# Exploring side-chain replacements in a minibinder against a Massilia protein

The target is an OmpR/PhoB-type domain-containing protein from Massilia.

Target sequence: MMGTMTRDERAGYTLSFADFDIEPRLRRLSRGGAVVRIGARAFDILWLLAEAPGQVLEHRYLLERAWAGRVVGEANLRVQIAALRRALDVEGVERYILNVPGRGYLLTAAVVRR

Starting binder sequence: SREELERILAELEQNRRNLRRGIREFRRSVRRLRDQGGFEQKREEIRDSRRILRRNMSVINSEIIRTELLLAQ

Backbone model:
Amino acid sequence: MMGTMTRDERAGYTLSFADFDIEPRLRRLSRGGAVVRIGARAFDILWLLAEAPGQVLEHRYLLERAWAGRVVGEANLRVQIAALRRALDVEGVERYILNVPGRGYLLTAAVVRR
Amino acid sequence: SREELERILAELEQNRRNLRRGIREFRRSVRRLRDQGGFEQKREEIRDSRRILRRNMSVINSEIIRTELLLAQ
């Protein structure tokens, strides 16, 4: 939430890709209208990635934004990415969050703001 | 509405540009891995990543075409 709080939160908006909807105002992820439960850190990371689809977000950037400047190691990020991959898994194959070795992660989805 | 479709199209086109850039960064990272060593340990993961990137580029292209067709109606 911290790194993207400067967007227009009053109007509320949805970031959508495939069957998923991300609603930052409600801090909610859903698939086909059904709530998908993920932790607060996982949600913040997904939100960061979905605001910049196709862009590599560096490990350090994700750590700084999702943990509000707290000093945490990359293992914490890996735990959250694993949780996201399970939440976005379709038929046993996660298809959206890619590791860029030595750099960070990107979301490879056709994201549309609504 | 036509205005909404035009906005969606512009966003998809930006997504496509960004994904193209992301693919270049991914390729650069893989080259670095080959140079440093460790590529063999990640060979299958990299192959899977390339397949996923191509699939998602195809999805974006299809969504652009679909939106263009709707605008033409």

All structures and binding effects here are computed, so experiments might show something different.

## 1. Arginine in place of Val59

Val59, on the binder's second helix, has no steady contact with the target. Arginine here is predicted to favor complex formation strongly over the starting design, our first reference.

Arg59 forms a salt bridge with target Glu94, probably because its long, positive side chain reaches a charge that valine cannot use. Elsewhere, binder Asn15 gains packing against target Ala110, while binder Asn56 loses a hydrogen bond to the backbone of target Thr108. This mutant becomes the reference.

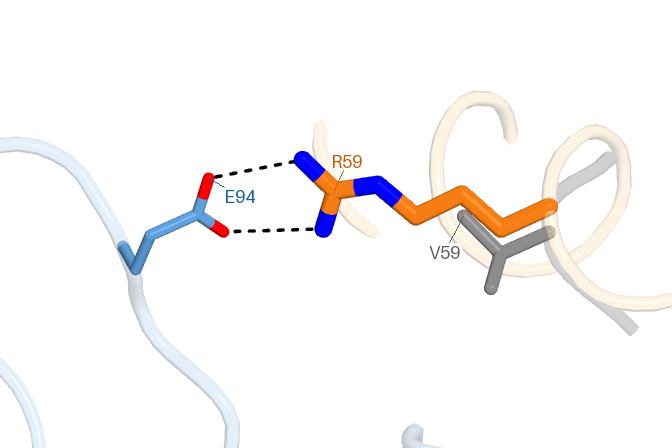
Arginine (new, orange) in place of Val59 (old, gray), with target Glu94 (blue). Only one of the repeated predictions is pictured each time, with dashes for its possible hydrogen bonds; only those that persist from model to model count as bonds in the text.

## 2. Glutamine in place of Glu11

Glu11, on the binder's first helix, rests against target Val112 and Arg113 and hydrogen-bonds to the latter's backbone. Set against the reference, the glutamine mutant shows superior predicted binding.

Gln11 makes the same contacts, so they do not explain the gain. A neutral amide may be cheaper to shield from water than a carboxylate. This mutant, carrying Gln11 and Arg59, becomes the reference.

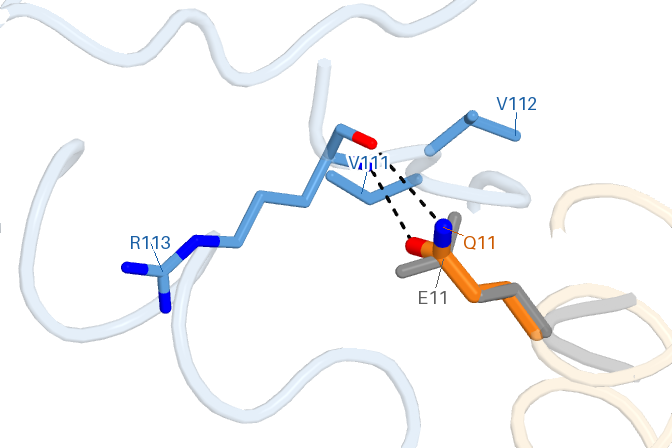
Glutamine in place of Glu11, with target Val111, Val112 and Arg113.

## 3. Valine in place of Lys42

Lys42, on the second helix, leans on target Pro101. With valine here, the modelled complex is about as tight as with the reference.

Val42 makes no lasting target contact, and binder Glu45 loses its hydrogen bond to target Asn99. Neither lost interaction seems to contribute much. The reference keeps lysine.

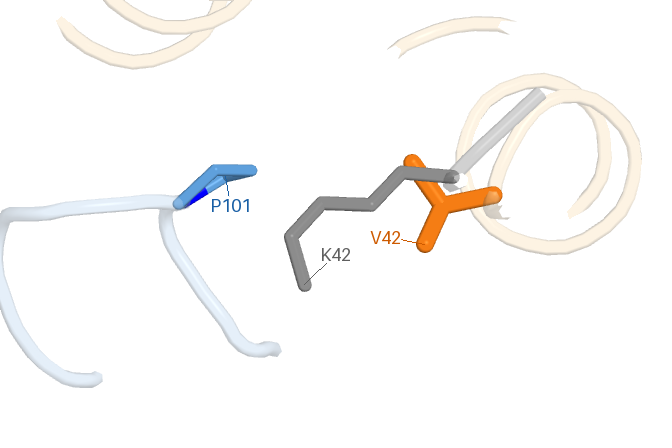
Valine in place of Lys42, with target Pro101.

## 4. Isoleucine in place of Glu25

Glu25, on the first helix, touches target Val56 and forms a salt bridge with target Arg103. Swapping in isoleucine is expected to leave a roughly equal binder.

Ile25 still meets Val56 but gives up the salt bridge, and binder Ser49 loses contact with target Leu98. A good hydrophobic match with Val56 may offset the missing charge pair. The reference is unchanged.

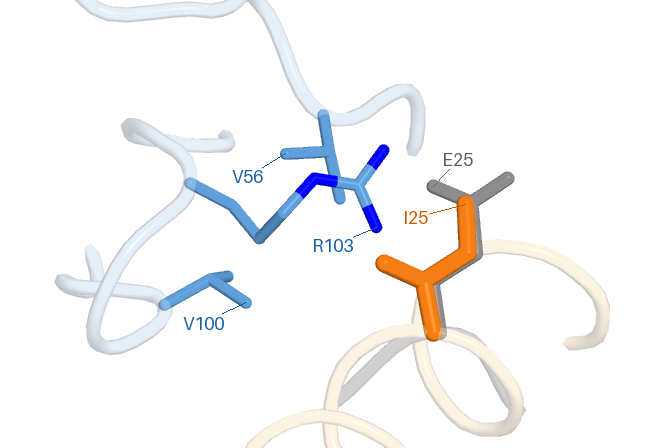
Isoleucine in place of Glu25, with target Val56, Val100 and Arg103.

## 5. Glutamine in place of Asn15

On the first helix, Asn15 sits against target Pro53 and Ala110 and hydrogen-bonds to the backbone of target Val111. The glutamine mutant is predicted to bind more loosely than the reference.

Gln15 keeps the bond and the Pro53 contact, but its packing shifts from Ala110 to Val111. Binder Leu12 and Leu19 lose touch with target Val112 and Thr108, respectively, and binder Arg28 approaches the similarly charged target Arg103. The extra methylene may nudge the helix out of position. Asn15 stays.

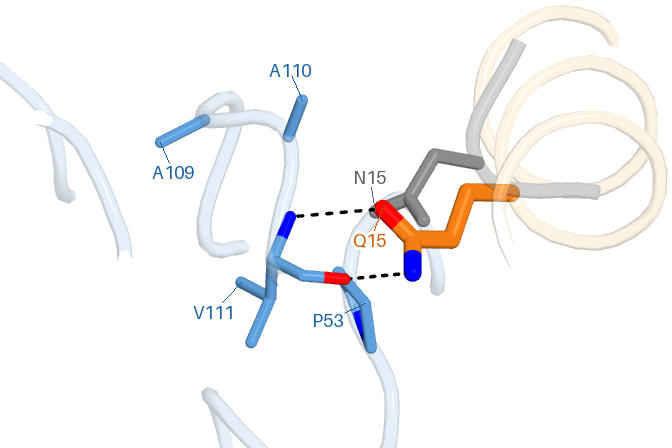
Glutamine in place of Asn15, with target Pro53, Ala109, Ala110 and Val111.

## 6. Tyrosine in place of Phe26

The ring of Phe26, on the first helix, lies against target Val100 and Pro101. Tyrosine is predicted to leave complex formation essentially unaffected.

Tyr26 covers the same residues, suggesting that the ring does the work and the hydroxyl adds little. The replacement is not carried forward.

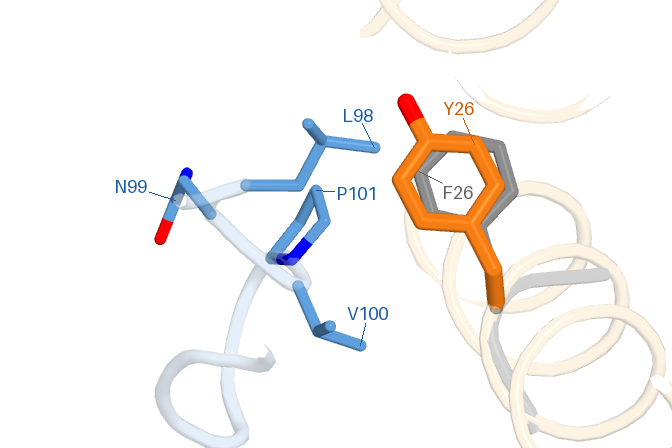
Tyrosine in place of Phe26, with target Leu98, Asn99, Val100 and Pro101.

## 7. Lysine in place of Leu19

Leu19, on the first helix, contacts target Gly54 and Thr108. When the lysine mutant is compared with the reference, their computed binding is hard to tell apart.

Lys19 trades that packing for a hydrogen bond to the Thr108 backbone. Binder Ile52 gains contact with Thr108, while binder Asn56 loses its bond to it and binder Asn18 leaves Gly54. These changes plausibly cancel. Leu19 is retained.

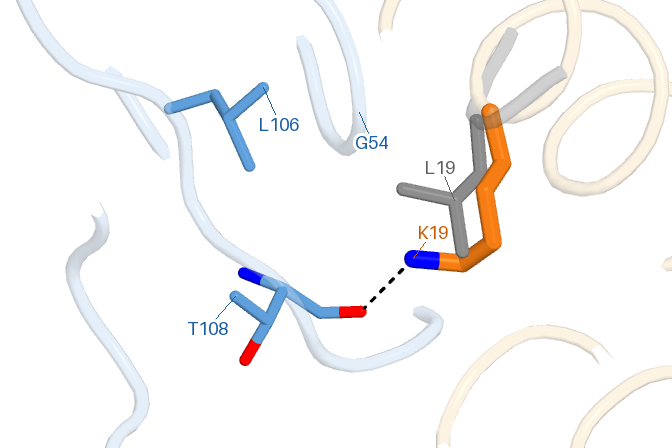
Lysine in place of Leu19, with target Gly54, Leu106 and Thr108.

## 8. Leucine in place of Gly22

Gly22, on the first helix, only grazes target Gly54 and Leu106. The complex bearing leucine is predicted to be far looser than with the reference.

No reliable bound arrangement emerges, so new contacts cannot be described. Glycine probably lets the helix approach the target closely, leaving no room for a bulky side chain. The reference keeps Gly22.

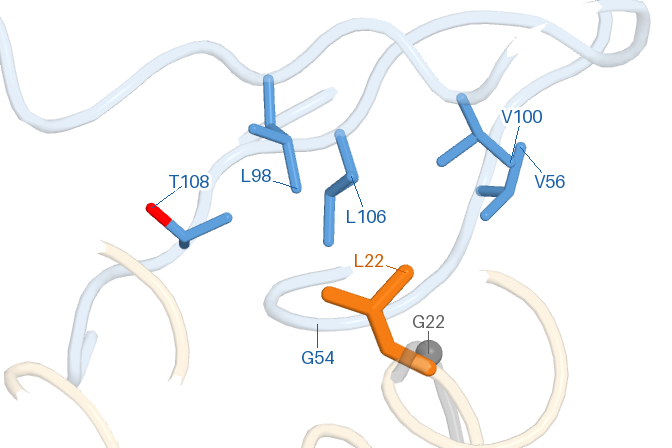
Leucine in place of Gly22, with target Gly54, Val56, Leu98, Val100, Leu106 and Thr108.

## 9. Tryptophan in place of Glu25

Binder Glu25 still touches target Val56 and pairs with the charge of target Arg103. Swapping in tryptophan is expected to give a weaker binder.

Trp25 lies against both without a salt bridge. Binder Phe26 loses target Val100, and binder Glu45 loses its bond to target Asn99. Since isoleucine gives up the salt bridge at no clear cost, the large ring is the likelier problem. Glu25 stays.

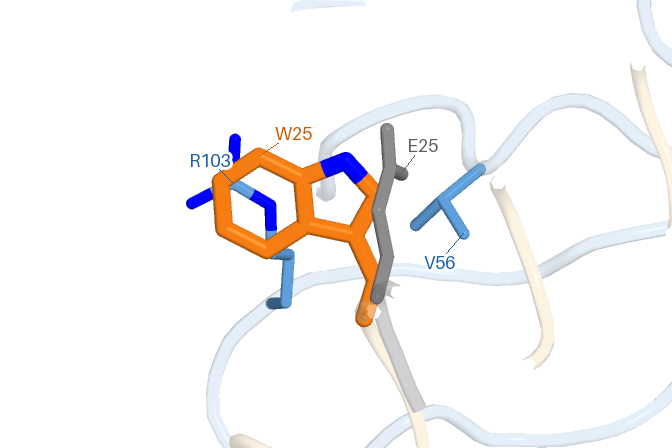
Tryptophan in place of Glu25, with target Val56 and Arg103.

## 10. Aspartate in place of Asn15

Binder Asn15 meets target Pro53, Ala110 and the Val111 backbone. With the similarly shaped aspartate, predicted binding is looser than that of the reference.

Asp15 keeps these contacts, including a backbone hydrogen bond, while binder Leu33 loses target Pro101. The local contacts do not explain the decline, though partly burying a negative charge may be costly. The reference retains asparagine.

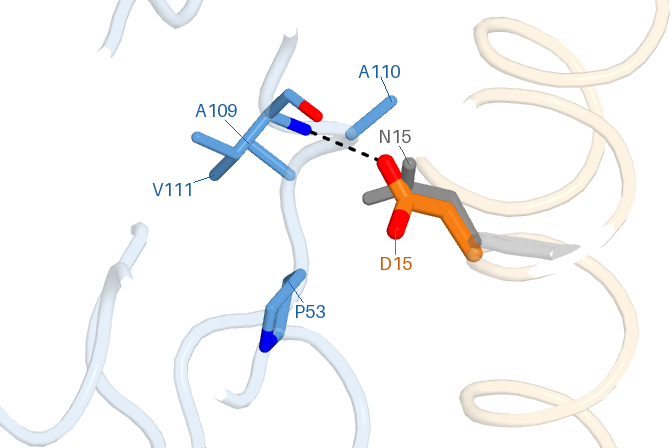
Aspartate in place of Asn15, with target Pro53, Ala109, Ala110 and Val111.

## 11. Leucine in place of Asn56

Asn56, on the second helix, both touches and hydrogen-bonds to target Thr108. Leucine is predicted to make little difference to complex formation.

Leu56 loses the bond but nestles against target Thr108 and Ala109. Binder Phe26 and Ile52 gain packing, whereas binder Ile8, Leu12 and Leu19 lose it. Contact seems to be redistributed without net benefit, and the reference is unchanged.

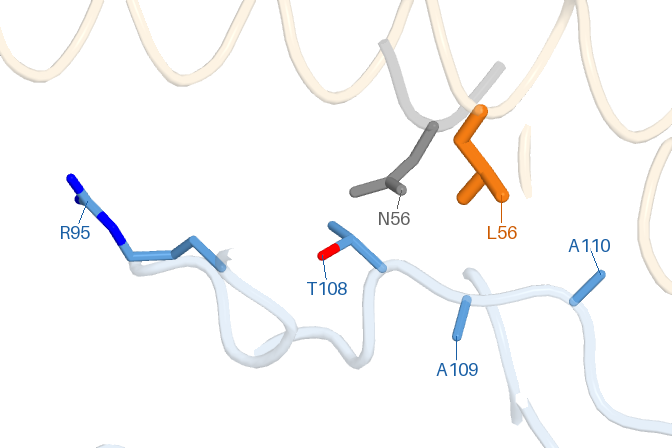
Leucine in place of Asn56, with target Arg95, Thr108, Ala109 and Ala110.

## 12. Tyrosine in place of Ser29

Ser29, on the first helix, hydrogen-bonds to the backbone of target Pro101. Against the reference, the tyrosine mutant's predicted binding is far inferior.

Tyr29 touches Pro101 without the bond, and binder Phe26 loses both target Val100 and Pro101. The larger side chain probably crowds its neighbor, one helical turn away, off that patch. Ser29 stays.

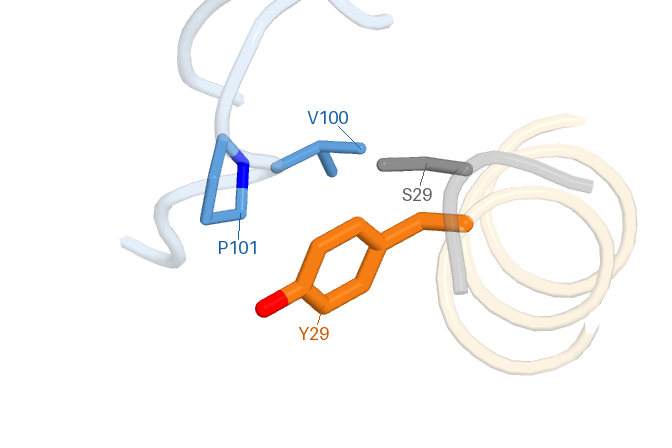
Tyrosine in place of Ser29, with target Val100 and Pro101.

## 13. Serine in place of Gln11

Binder Gln11 runs along target Val112 and Arg113 and bonds to the Arg113 backbone. The serine mutant is computed to bind much more loosely than the reference.

Ser11 bonds to the backbone of target Val111 instead and loses the packing. Binder Leu12 and Ser49 also part from target Val112 and Leu98, respectively. Serine appears too short to pack and bond as glutamine does. Gln11 is kept.

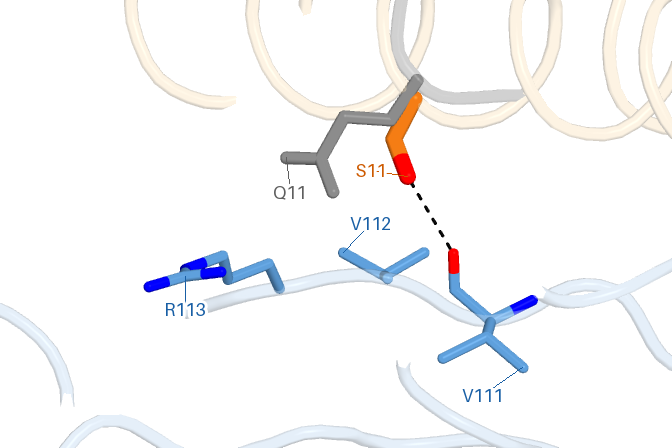
Serine in place of Gln11, with target Val111, Val112 and Arg113.

## 14. Asparagine in place of Leu19

Binder Leu19 rests on target Gly54 and Thr108. With asparagine, the modelled complex is about as tight as with the reference.

Asn19 merely brushes Gly54. Binder Ile52 picks up Thr108, and binder Asn56 moves its hydrogen bond from Thr108 to the backbone of target Ala109. As with lysine, neighbors seem able to compensate. The reference keeps leucine.

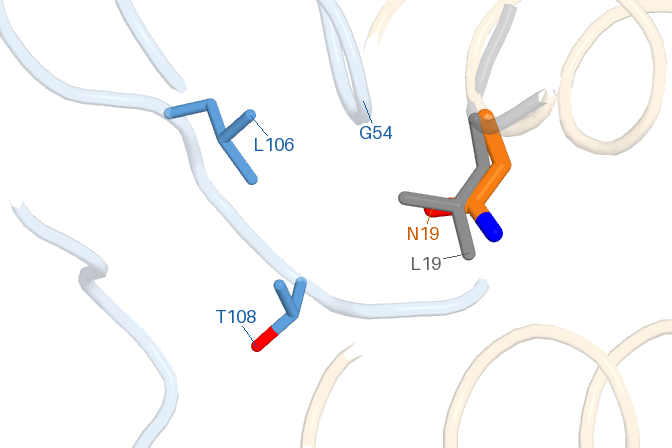
Asparagine in place of Leu19, with target Gly54, Leu106 and Thr108.

## 15. Glutamine in place of Asn18

Asn18, on the first helix, lies against target Gly54 and Gln55 and hydrogen-bonds to the backbone of target Pro53. Glutamine gives predicted binding on par with the reference.

Gln18 keeps the packing but loses the bond, suggesting that this bond contributes little. The replacement is not adopted.

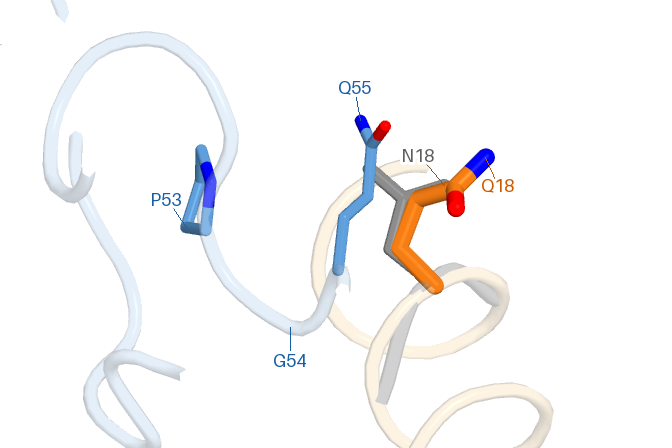
Glutamine in place of Asn18, with target Pro53, Gly54 and Gln55.

## 16. Leucine in place of Gln11

Binder Gln11 combines packing against target Val112 and Arg113 with a backbone hydrogen bond. Leucine is predicted to disfavor complex formation strongly.

Leu11 cannot make that bond and only skims both residues, while binder Ile8 and Leu12 lose Val112. Together with the serine result, this suggests that the position needs both reach and a polar tip. Gln11 stays.

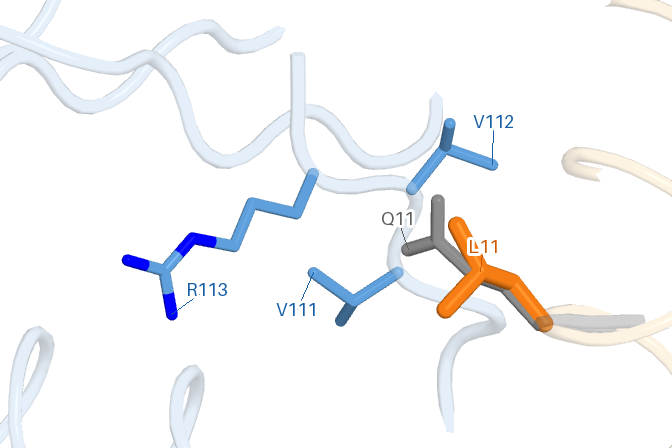
Leucine in place of Gln11, with target Val111, Val112 and Arg113.

## 17. Asparagine in place of Ser29

Binder Ser29 offers a hydrogen bond to the backbone of target Pro101. Set against the reference, the asparagine mutant has far weaker predicted binding.

Asn29 preserves the bond and adds contact with target Val100, yet binder Phe26 again loses Val100 and Pro101. Both replacements here share that loss, suggesting that small size matters even when the bond survives. Serine is retained.

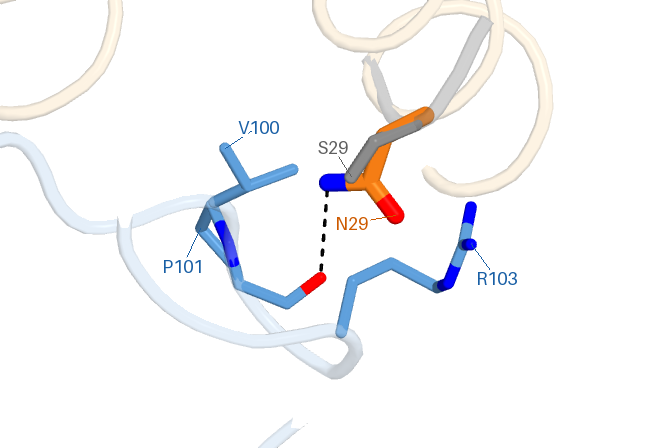
Asparagine in place of Ser29, with target Val100, Pro101 and Arg103.

## What the predictions favor

The best design is mutant 2, with arginine in place of Val59 and glutamine in place of Glu11. It is predicted to bind far better than the starting design, and its interface is modelled with confidence.

Final binder sequence: SREELERILAQLEQNRRNLRRGIREFRRSVRRLRDQGGFEQKREEIRDSRRILRRNMSRINSEIIRTELLLAQ

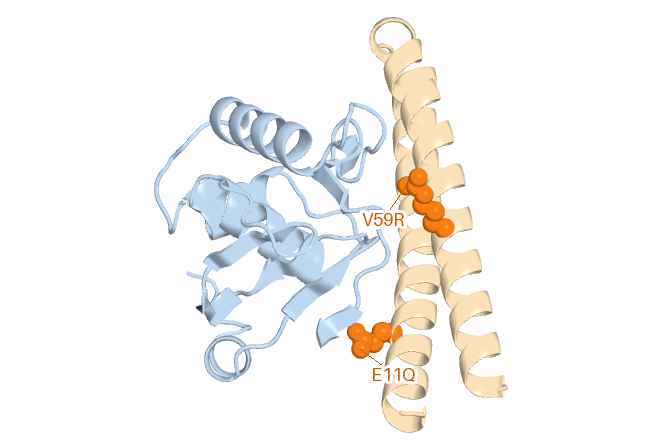
The final complex, with the target pale blue, the binder pale orange and side chains that differ from the start as orange spheres.

The predictions favor arginine at binder position 59, within reach of target Glu94. Along the target backbone from Val111 to Arg113, they favor neutral amides of particular lengths: glutamine at binder position 11 and asparagine at 15. They also favor keeping binder Gly22 and Ser29 small, with an aromatic ring at 26 resting on target Val100 and Pro101.

Binder positions 18, 19, 42 and 56 tolerate the replacements tried without clear predicted gain, and position 25 accepts glutamate or isoleucine. The changes to avoid are added bulk at 22 or 29, a large ring at 25, extra length or negative charge at 15, and a short or purely hydrophobic side chain at 11.